Mutations in a minibinder designed against a TlpA disulfide reductase family protein

The target was a TlpA disulfide reductase family protein from Achromobacter.

Target sequence: NPPPPPLVLPDLSGREQKLAAWRGNVVIVSFWATWCDPCRDEIPLMSAMAKRHREEGLRLVAVNVGEALGKITTFLAKWPVAGTVLHDRNSTVSKKWDAVGLPANYLVDRGGSIRHWHLGALDWKAANVTSVVTRMLRA

Starting minibinder sequence: MLIIREKIDDFVLELFKNDDDIYVIDVRLKGKKIMVFKLEFEDDYDKIKKEFEKYKKIFIAKFRQ

A model of the two together, with the target as the first chain:
């Protein structure tokens, strides 16, 4: 059970954020880009899930892959994320996480271990996805 | 602008230059776009074709059942 690759990136204000700081929470780590249509389609669903379970400790960390800050902020004004958005300006973290195509989604448990991951679009409203999330929250 | 289109089982992989001047490969399953790869290189058709074959191999190795 090797640990996940490090995730240390600035947020959109330039402040450094570390995945390790979310210990105690279940974290959706989602790699995305504005040019990725299925990523855009997922954002409102992931955000709704994160809002629904926020008091139970679910957090959304959305990692933008390799885009200019202005493009990210313009996109988010129209499609907001209910969570923290991190900036992987040179795509270094996404490569280490093997996010070879987008979207790439990872469910990190309260202890910081990746329990589930999926390359490609997910239906975040589907029972098989929601049951995995709720089981991790109750664990 | 569509450049390459290839069917693999129920998947359709399409390489094109999108409205942001980015070369992407869309992966569709039964008409629904489920995944996108971004190509990082200069405009050169020979390089585009080689990159398509590279991402096709990655898709086959990691995503196909």
């Amino acid at each position: 059970n090797p640990p996940p690759p490090p995730l240390v990136l600035p947020d959109l204000s330039g402040r450094e954020q570390k995945l390790a700081a979310w210990r105690g929470n279940v974290v959706i780590v989602s790699f995305w880009a504005t040019w990725c249509d299925p990523c855009r389609d997922e954002i409102p669903l992931m955000s709704a899930m994160a809002k629904r379970h926020r008091e139970e400790g679910l957090r959304l960390v959305a990692v933008n892959v390799g885009e200019a800050l202005g493009k990210i902020t313009t996109f988010l004004a129209k499609w907001p994320v209910a969570g923290t958005v991190l900036h992987d300006r040179n795509s270094t973290v996404s490569k280490k996480w093997d996010a070879v195509g987008l979207p790439a989604n990872y469910l990190v448990d309260r202890g910081g271990s990746i329990r589930h991951w999926h390359l490609g679009a997910l239906d975040w409203k589907a029972a098989n996805v929601t049951s995995v999330v709720t089981r991790m929250l109750r664990a | 602008m569509l450049i390459i289109r290839e069917k693999i089982d129920d998947f359709v992989l399409e390489l094109f230059k999108n409205d942001d001047d980015i070369y992407v490969i869309d992966v569709r399953l039964k008409g629904k776009k489920i995944m996108v790869f971004k190509l990082e290189f200069e405009d050169d058709y020979d390089k585009i074709k080689k990159e398509f074959e590279k991402y096709k191999k990655i898709f086959i190795a990691k995503f196909r059942q």

All structures were modeled, and their consequences for binding are predictions that no experiment has checked.

The first candidate combined I22V and K38R, in binder strands 3 and 4, where both original residues lay against target W35. Predicted binding was weaker, and the starting design remained the current lead. R38 stayed on W35 and hydrogen-bonded to target S91, while V22 lost contact and binder V24 met the tryptophan instead. Binder D20 also came near target E67, so charge repulsion may have contributed.

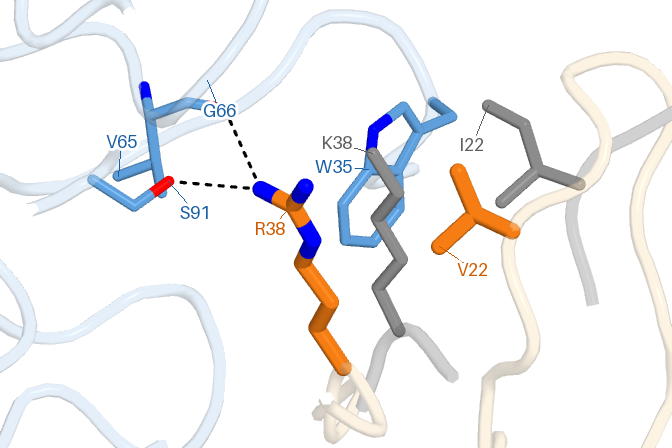
Binder K38R and I22V with target W35, V65, G66 and S91, showing old side chains in gray, new ones in orange and target residues in blue. In every panel, a dashed line is a polar contact in that particular model; the text counts only contacts that most of the models share.

The second candidate carried V24L and K33I. In strand 3, V24 had only grazed target W35; in strand 4, K33 had formed a salt bridge with target D37 and rested on P38. Predicted binding was stronger, and this became the current lead. L24 packed against W35, taking over from binder I22, while I33 kept the P38 contact without the salt bridge. Nonpolar packing may have outweighed the lost charge pair, although neither mutation was tested alone.

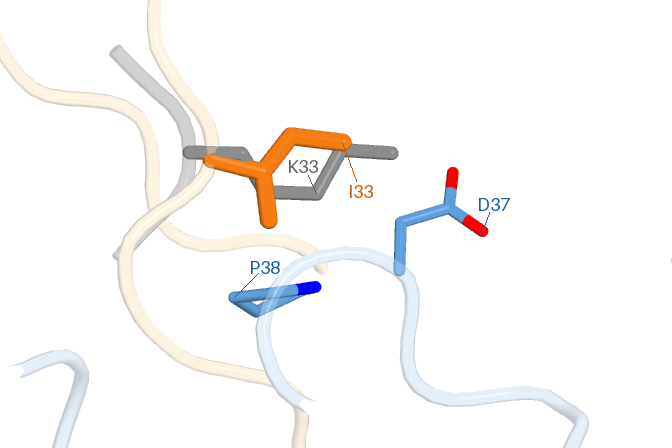
Binder K33I beside target D37 and P38.

Next came I34P and F37W, both in strand 4. I34 had shared a backbone hydrogen bond with target A121, and F37 had covered target V100 and G101. The pair was predicted to be severely damaging and was dropped. Those contacts survived, but binder D20, I33 and V36 lost their respective contacts with target K71, P38 and C36. A rigid proline or a larger ring could have shifted the strand's seating.

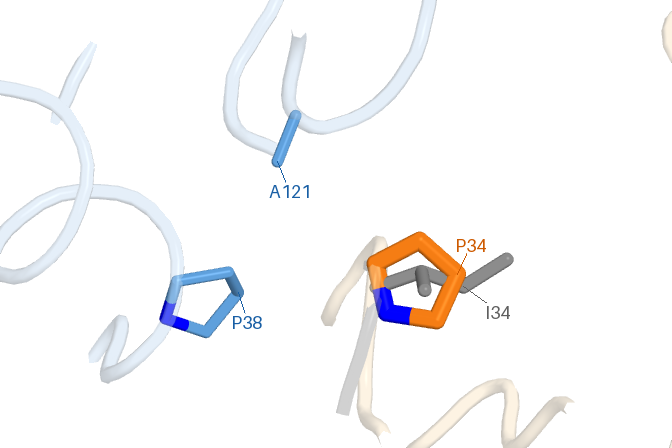
Binder I34P with target P38 and A121.

M35I and K38F altered the same strand, where binder M35 had touched target G101, L119 and G120, and K38 had touched target W35. Predicted binding weakened, so neither was kept. F38 reached target V65 and L102 as well as W35, but I35 retained only L119. Isoleucine branches next to the backbone and may fit poorly against the glycines.

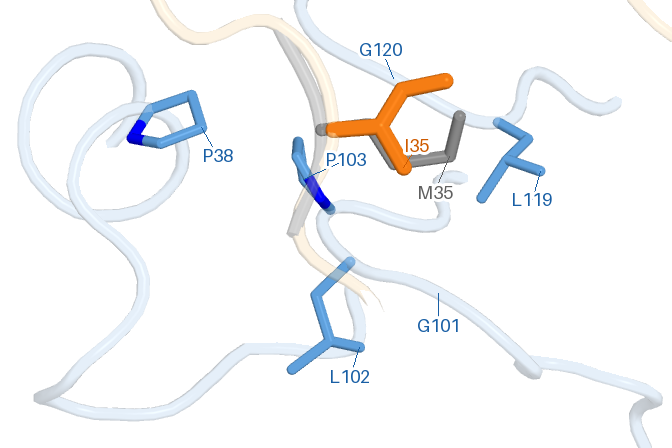
Binder M35I among target P38, G101, L102, P103, L119 and G120.

The loop mutations D20Q and E40D replaced binder residues that had formed salt bridges with target K71 and K95, respectively. They were predicted to be tolerated, without benefit, and the current lead stood. Q20 hydrogen-bonded to K71, the shorter D40 made no stable contact, and binder F63 left target L119. Neither salt bridge appeared essential, perhaps because water competes well for surface charges.

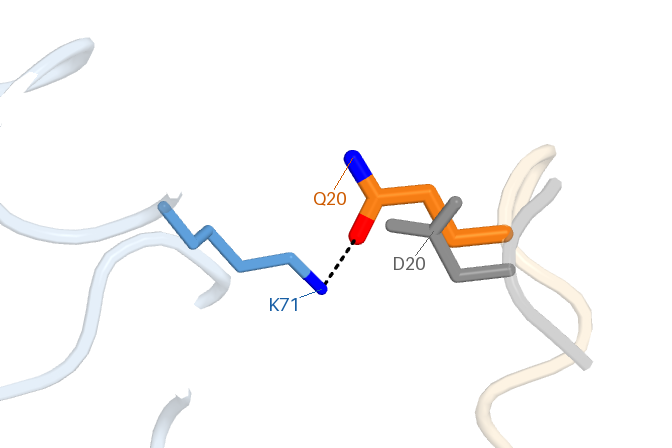
Binder D20Q beside target K71.

Another candidate paired I33V, at the contact with target P38, with E40A, at the salt bridge to target K95. Predicted binding was essentially unchanged, and the mutations were not adopted. V33 still reached P38, whereas A40 had no lasting partner. A smaller branched side chain seemed sufficient at binder position 33.

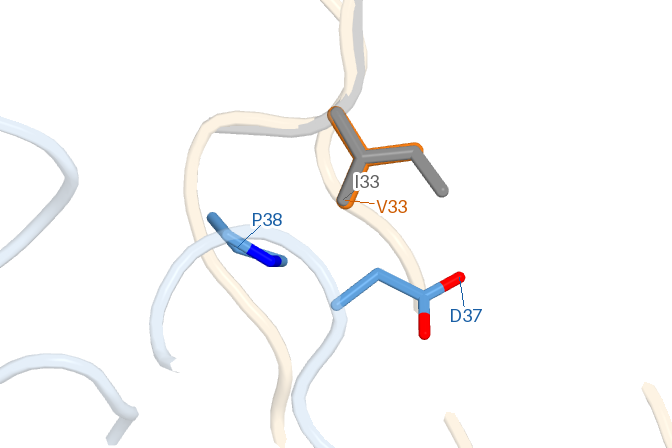
Binder I33V beside target D37 and P38.

L24V and M35L changed the binder leucine on target W35 and the methionine on target G101, L119 and G120. The combination was predicted to be neutral, leaving the current lead in place. V24 only brushed W35, and binder I22 resumed contact there. L35 preserved the methionine's contacts and added target L102. A loss at one position might have canceled a gain at the other, or both effects might have been small.

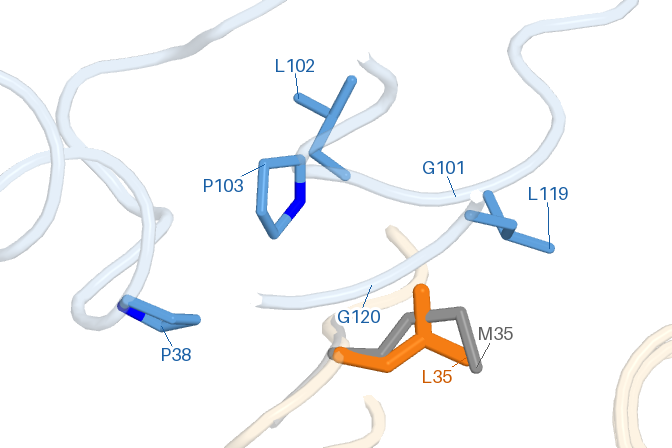
Binder M35L among target P38, G101, L102, P103, L119 and G120.

N18D was then combined with E40D. N18, in binder strand 2, had made marginal contact with target W35, and E40 had paired with target K95. Predicted binding stayed about the same, and neither mutation was retained. Neither aspartate engaged the target consistently, again suggesting that the K95 salt bridge contributed little.

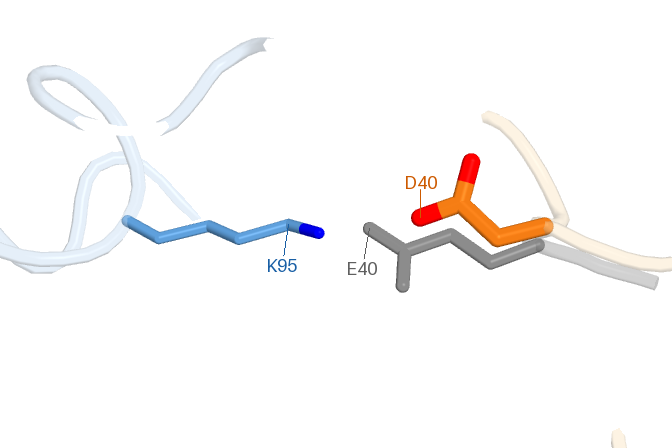
Binder E40D beside target K95.

The next candidate joined M35L with K38Q, replacing the methionine on target G101, L119 and G120 and the lysine on target W35. It was predicted to be advantageous and became the current lead. Both new residues kept their predecessors' contacts, and binder I34 now packed against target A121. Leucine may have settled the strand more closely, or neutral glutamine may have suited the site beside W35, but the gain could not be assigned to either alone.

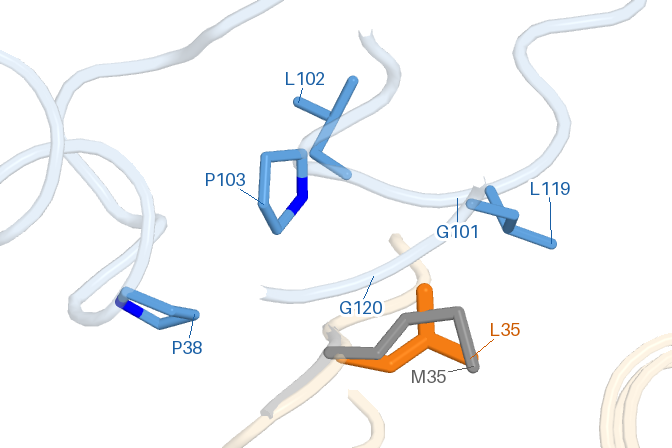
Binder M35L with target P38, G101, L102, P103, L119 and G120.

K17R and I22L followed. K17, in binder strand 2, had no persistent target contact, and I22 lay at the fringe of target W35 and K71. Predicted binding was comparable to that of the current lead, which was kept. R17 remained disengaged, L22 packed against W35, and binder L35 reached target L102. Further coverage of the tryptophan apparently added little.

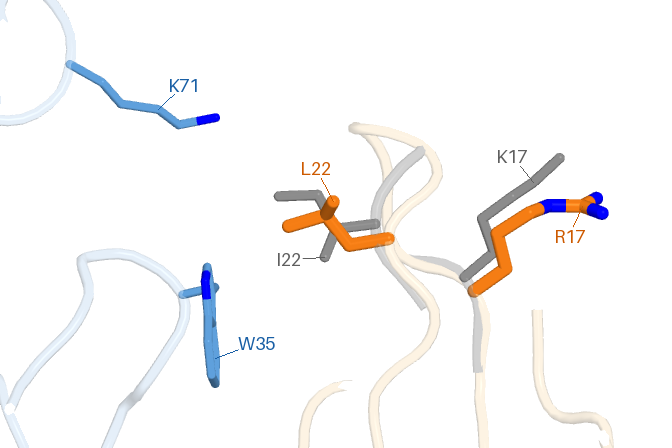
Binder I22L and K17R with target W35 and K71.

D20P and L24M changed the binder aspartate paired with target K71 and the leucine against target W35. Predicted binding was much weaker, and the candidate was discarded. M24 still touched W35 and binder L35 gained target L102, but both the K71 salt bridge and that between binder E40 and target K95 disappeared. Because losing these bridges had been tolerated earlier, a loop distorted by proline or a poorer fit of flexible methionine seemed likelier causes.

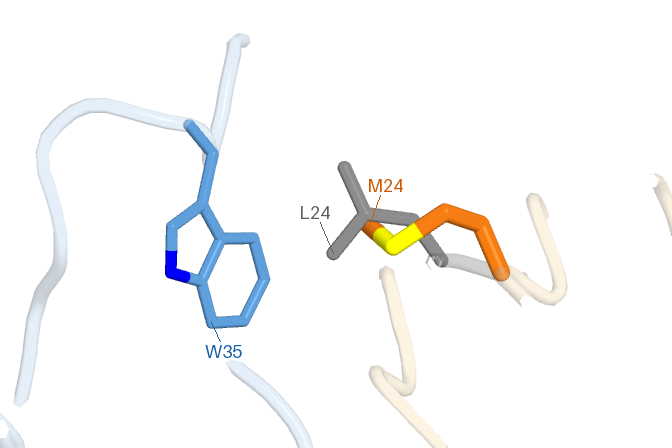
Binder L24M beside target W35.

D20R and F37H replaced the partner of target K71 and the phenyl ring over target V100 and G101. This pair was predicted to be highly damaging and was not carried forward. R20 hydrogen-bonded to target T34, binder H37 and Y55 hydrogen-bonded to the V100 backbone, and binder L35 touched target L102. The polar contacts probably failed to replace the ring's packing, and a positive charge near K71 may also have been unfavorable.

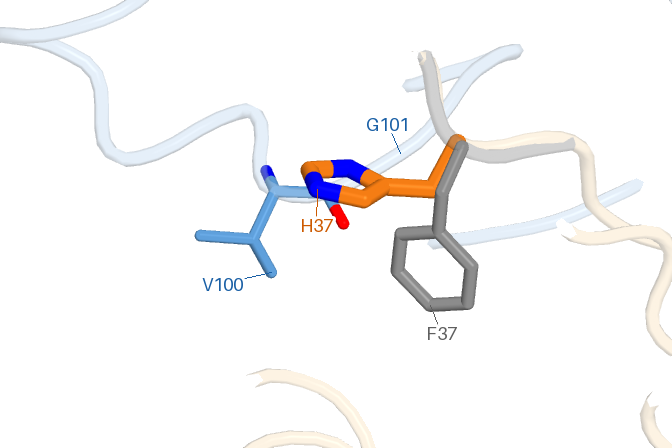
Binder F37H with target V100 and G101.

I33M and E40Q revisited the binder residues contacting target P38 and K95, respectively. Predicted binding fell sharply, so the current lead was unchanged. M33 lay against target D37 and P38, Q40 lost contact, and binder L35 added target L102. Since aspartate and alanine had been tolerated at position 40, the long, unbranched methionine was the likelier cause, although the contacts did not explain so large an effect.

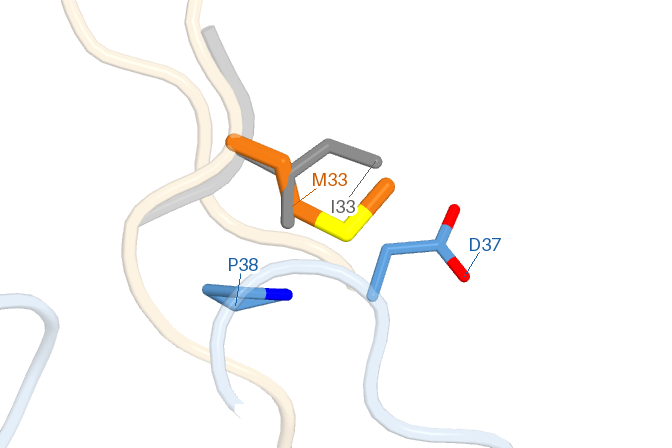
Binder I33M beside target D37 and P38.

L24V was next paired with I34L. L24 had rested on target W35, while I34 had both packed against target A121 and bonded to its backbone. The candidate had weaker predicted binding and was set aside. All these contacts persisted, and binder I22 and F63 gained contacts with target W35 and G120, respectively. The contacts offered no clear explanation.

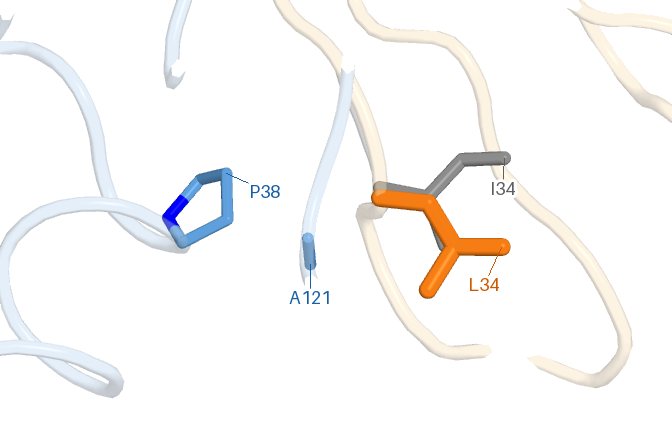
Binder I34L with target P38 and A121.

V36L and Q38I both fell in strand 4. V36 had nestled against target W35, C36 and P38, with a backbone hydrogen bond to L102, and Q38 had touched W35. The mutations were predicted to be strongly damaging and were rejected. L36 kept the valine's contacts, and I38 added packing against target L102 and a backbone hydrogen bond to V100. Binder I22 met W35, but binder F37 left target G101 and binder D20 approached target E67. Extra bulk in a snug site may have displaced the strand.

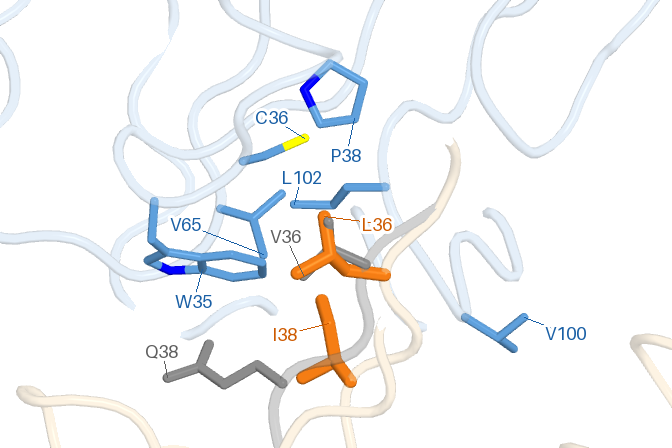
Binder V36L and Q38I with target W35, C36, P38, V65, V100 and L102.

L24A and I34V shortened the binder side chains lying on target W35 and A121, respectively. Predicted binding was far weaker, and neither was kept. V34 preserved both the packing and the backbone bond with A121, whereas A24 no longer reached the target. Uncovering the tryptophan was the most plausible cause, though a contribution from V34 could not be excluded.

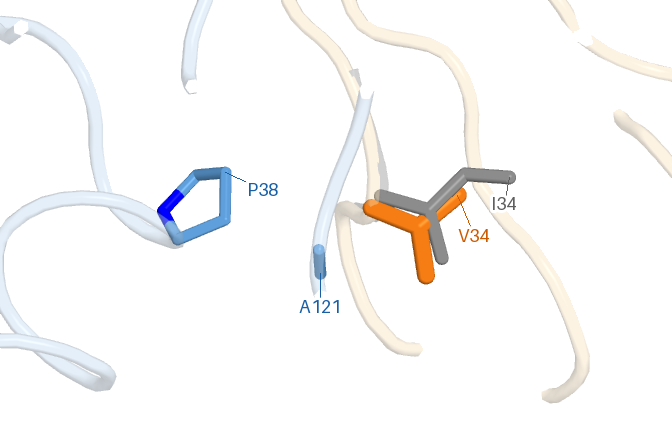
Binder I34V with target P38 and A121.

The best design overall was the ninth candidate, carrying V24L, K33I, M35L and K38Q. Its predicted binding was much stronger than that of the starting design, and its interface was modeled with confidence.

Final sequence: MLIIREKIDDFVLELFKNDDDIYLIDVRLKGKIILVFQLEFEDDYDKIKKEFEKYKKIFIAKFRQ

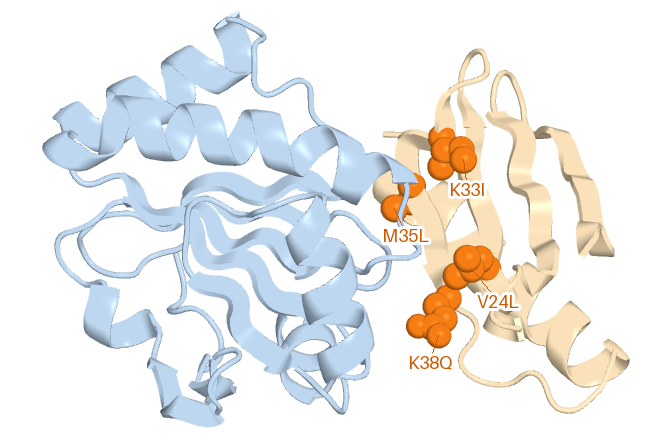
The final complex, with the target in pale blue, the binder in pale orange and side chains that differ from the start as orange spheres.

For this target, the predictions favored a binder strand held by backbone hydrogen bonds from positions 34 and 36 to target A121 and L102, with closely fitted nonpolar side chains. The preferred binder residues were isoleucine or valine at 33 against target P38, isoleucine at 34 against A121, leucine at 35 over G101, L119 and G120, valine at 36 against W35, C36 and P38, and phenylalanine at 37 over V100 and G101. Leucine at 24 and glutamine at 38 completed the packing around target W35. The salt bridges from binder D20 and E40 appeared replaceable, while that from binder K62 to target D98 went untested.

The predictions argued against proline at binder position 20 or 34, arginine at 20, alanine or methionine at 24, methionine at 33, added bulk at 36, and a larger or more polar ring at 37. Each of these cautions rests on paired mutations. Overall, side-chain fit seemed to matter more to predicted binding than additional contacts did.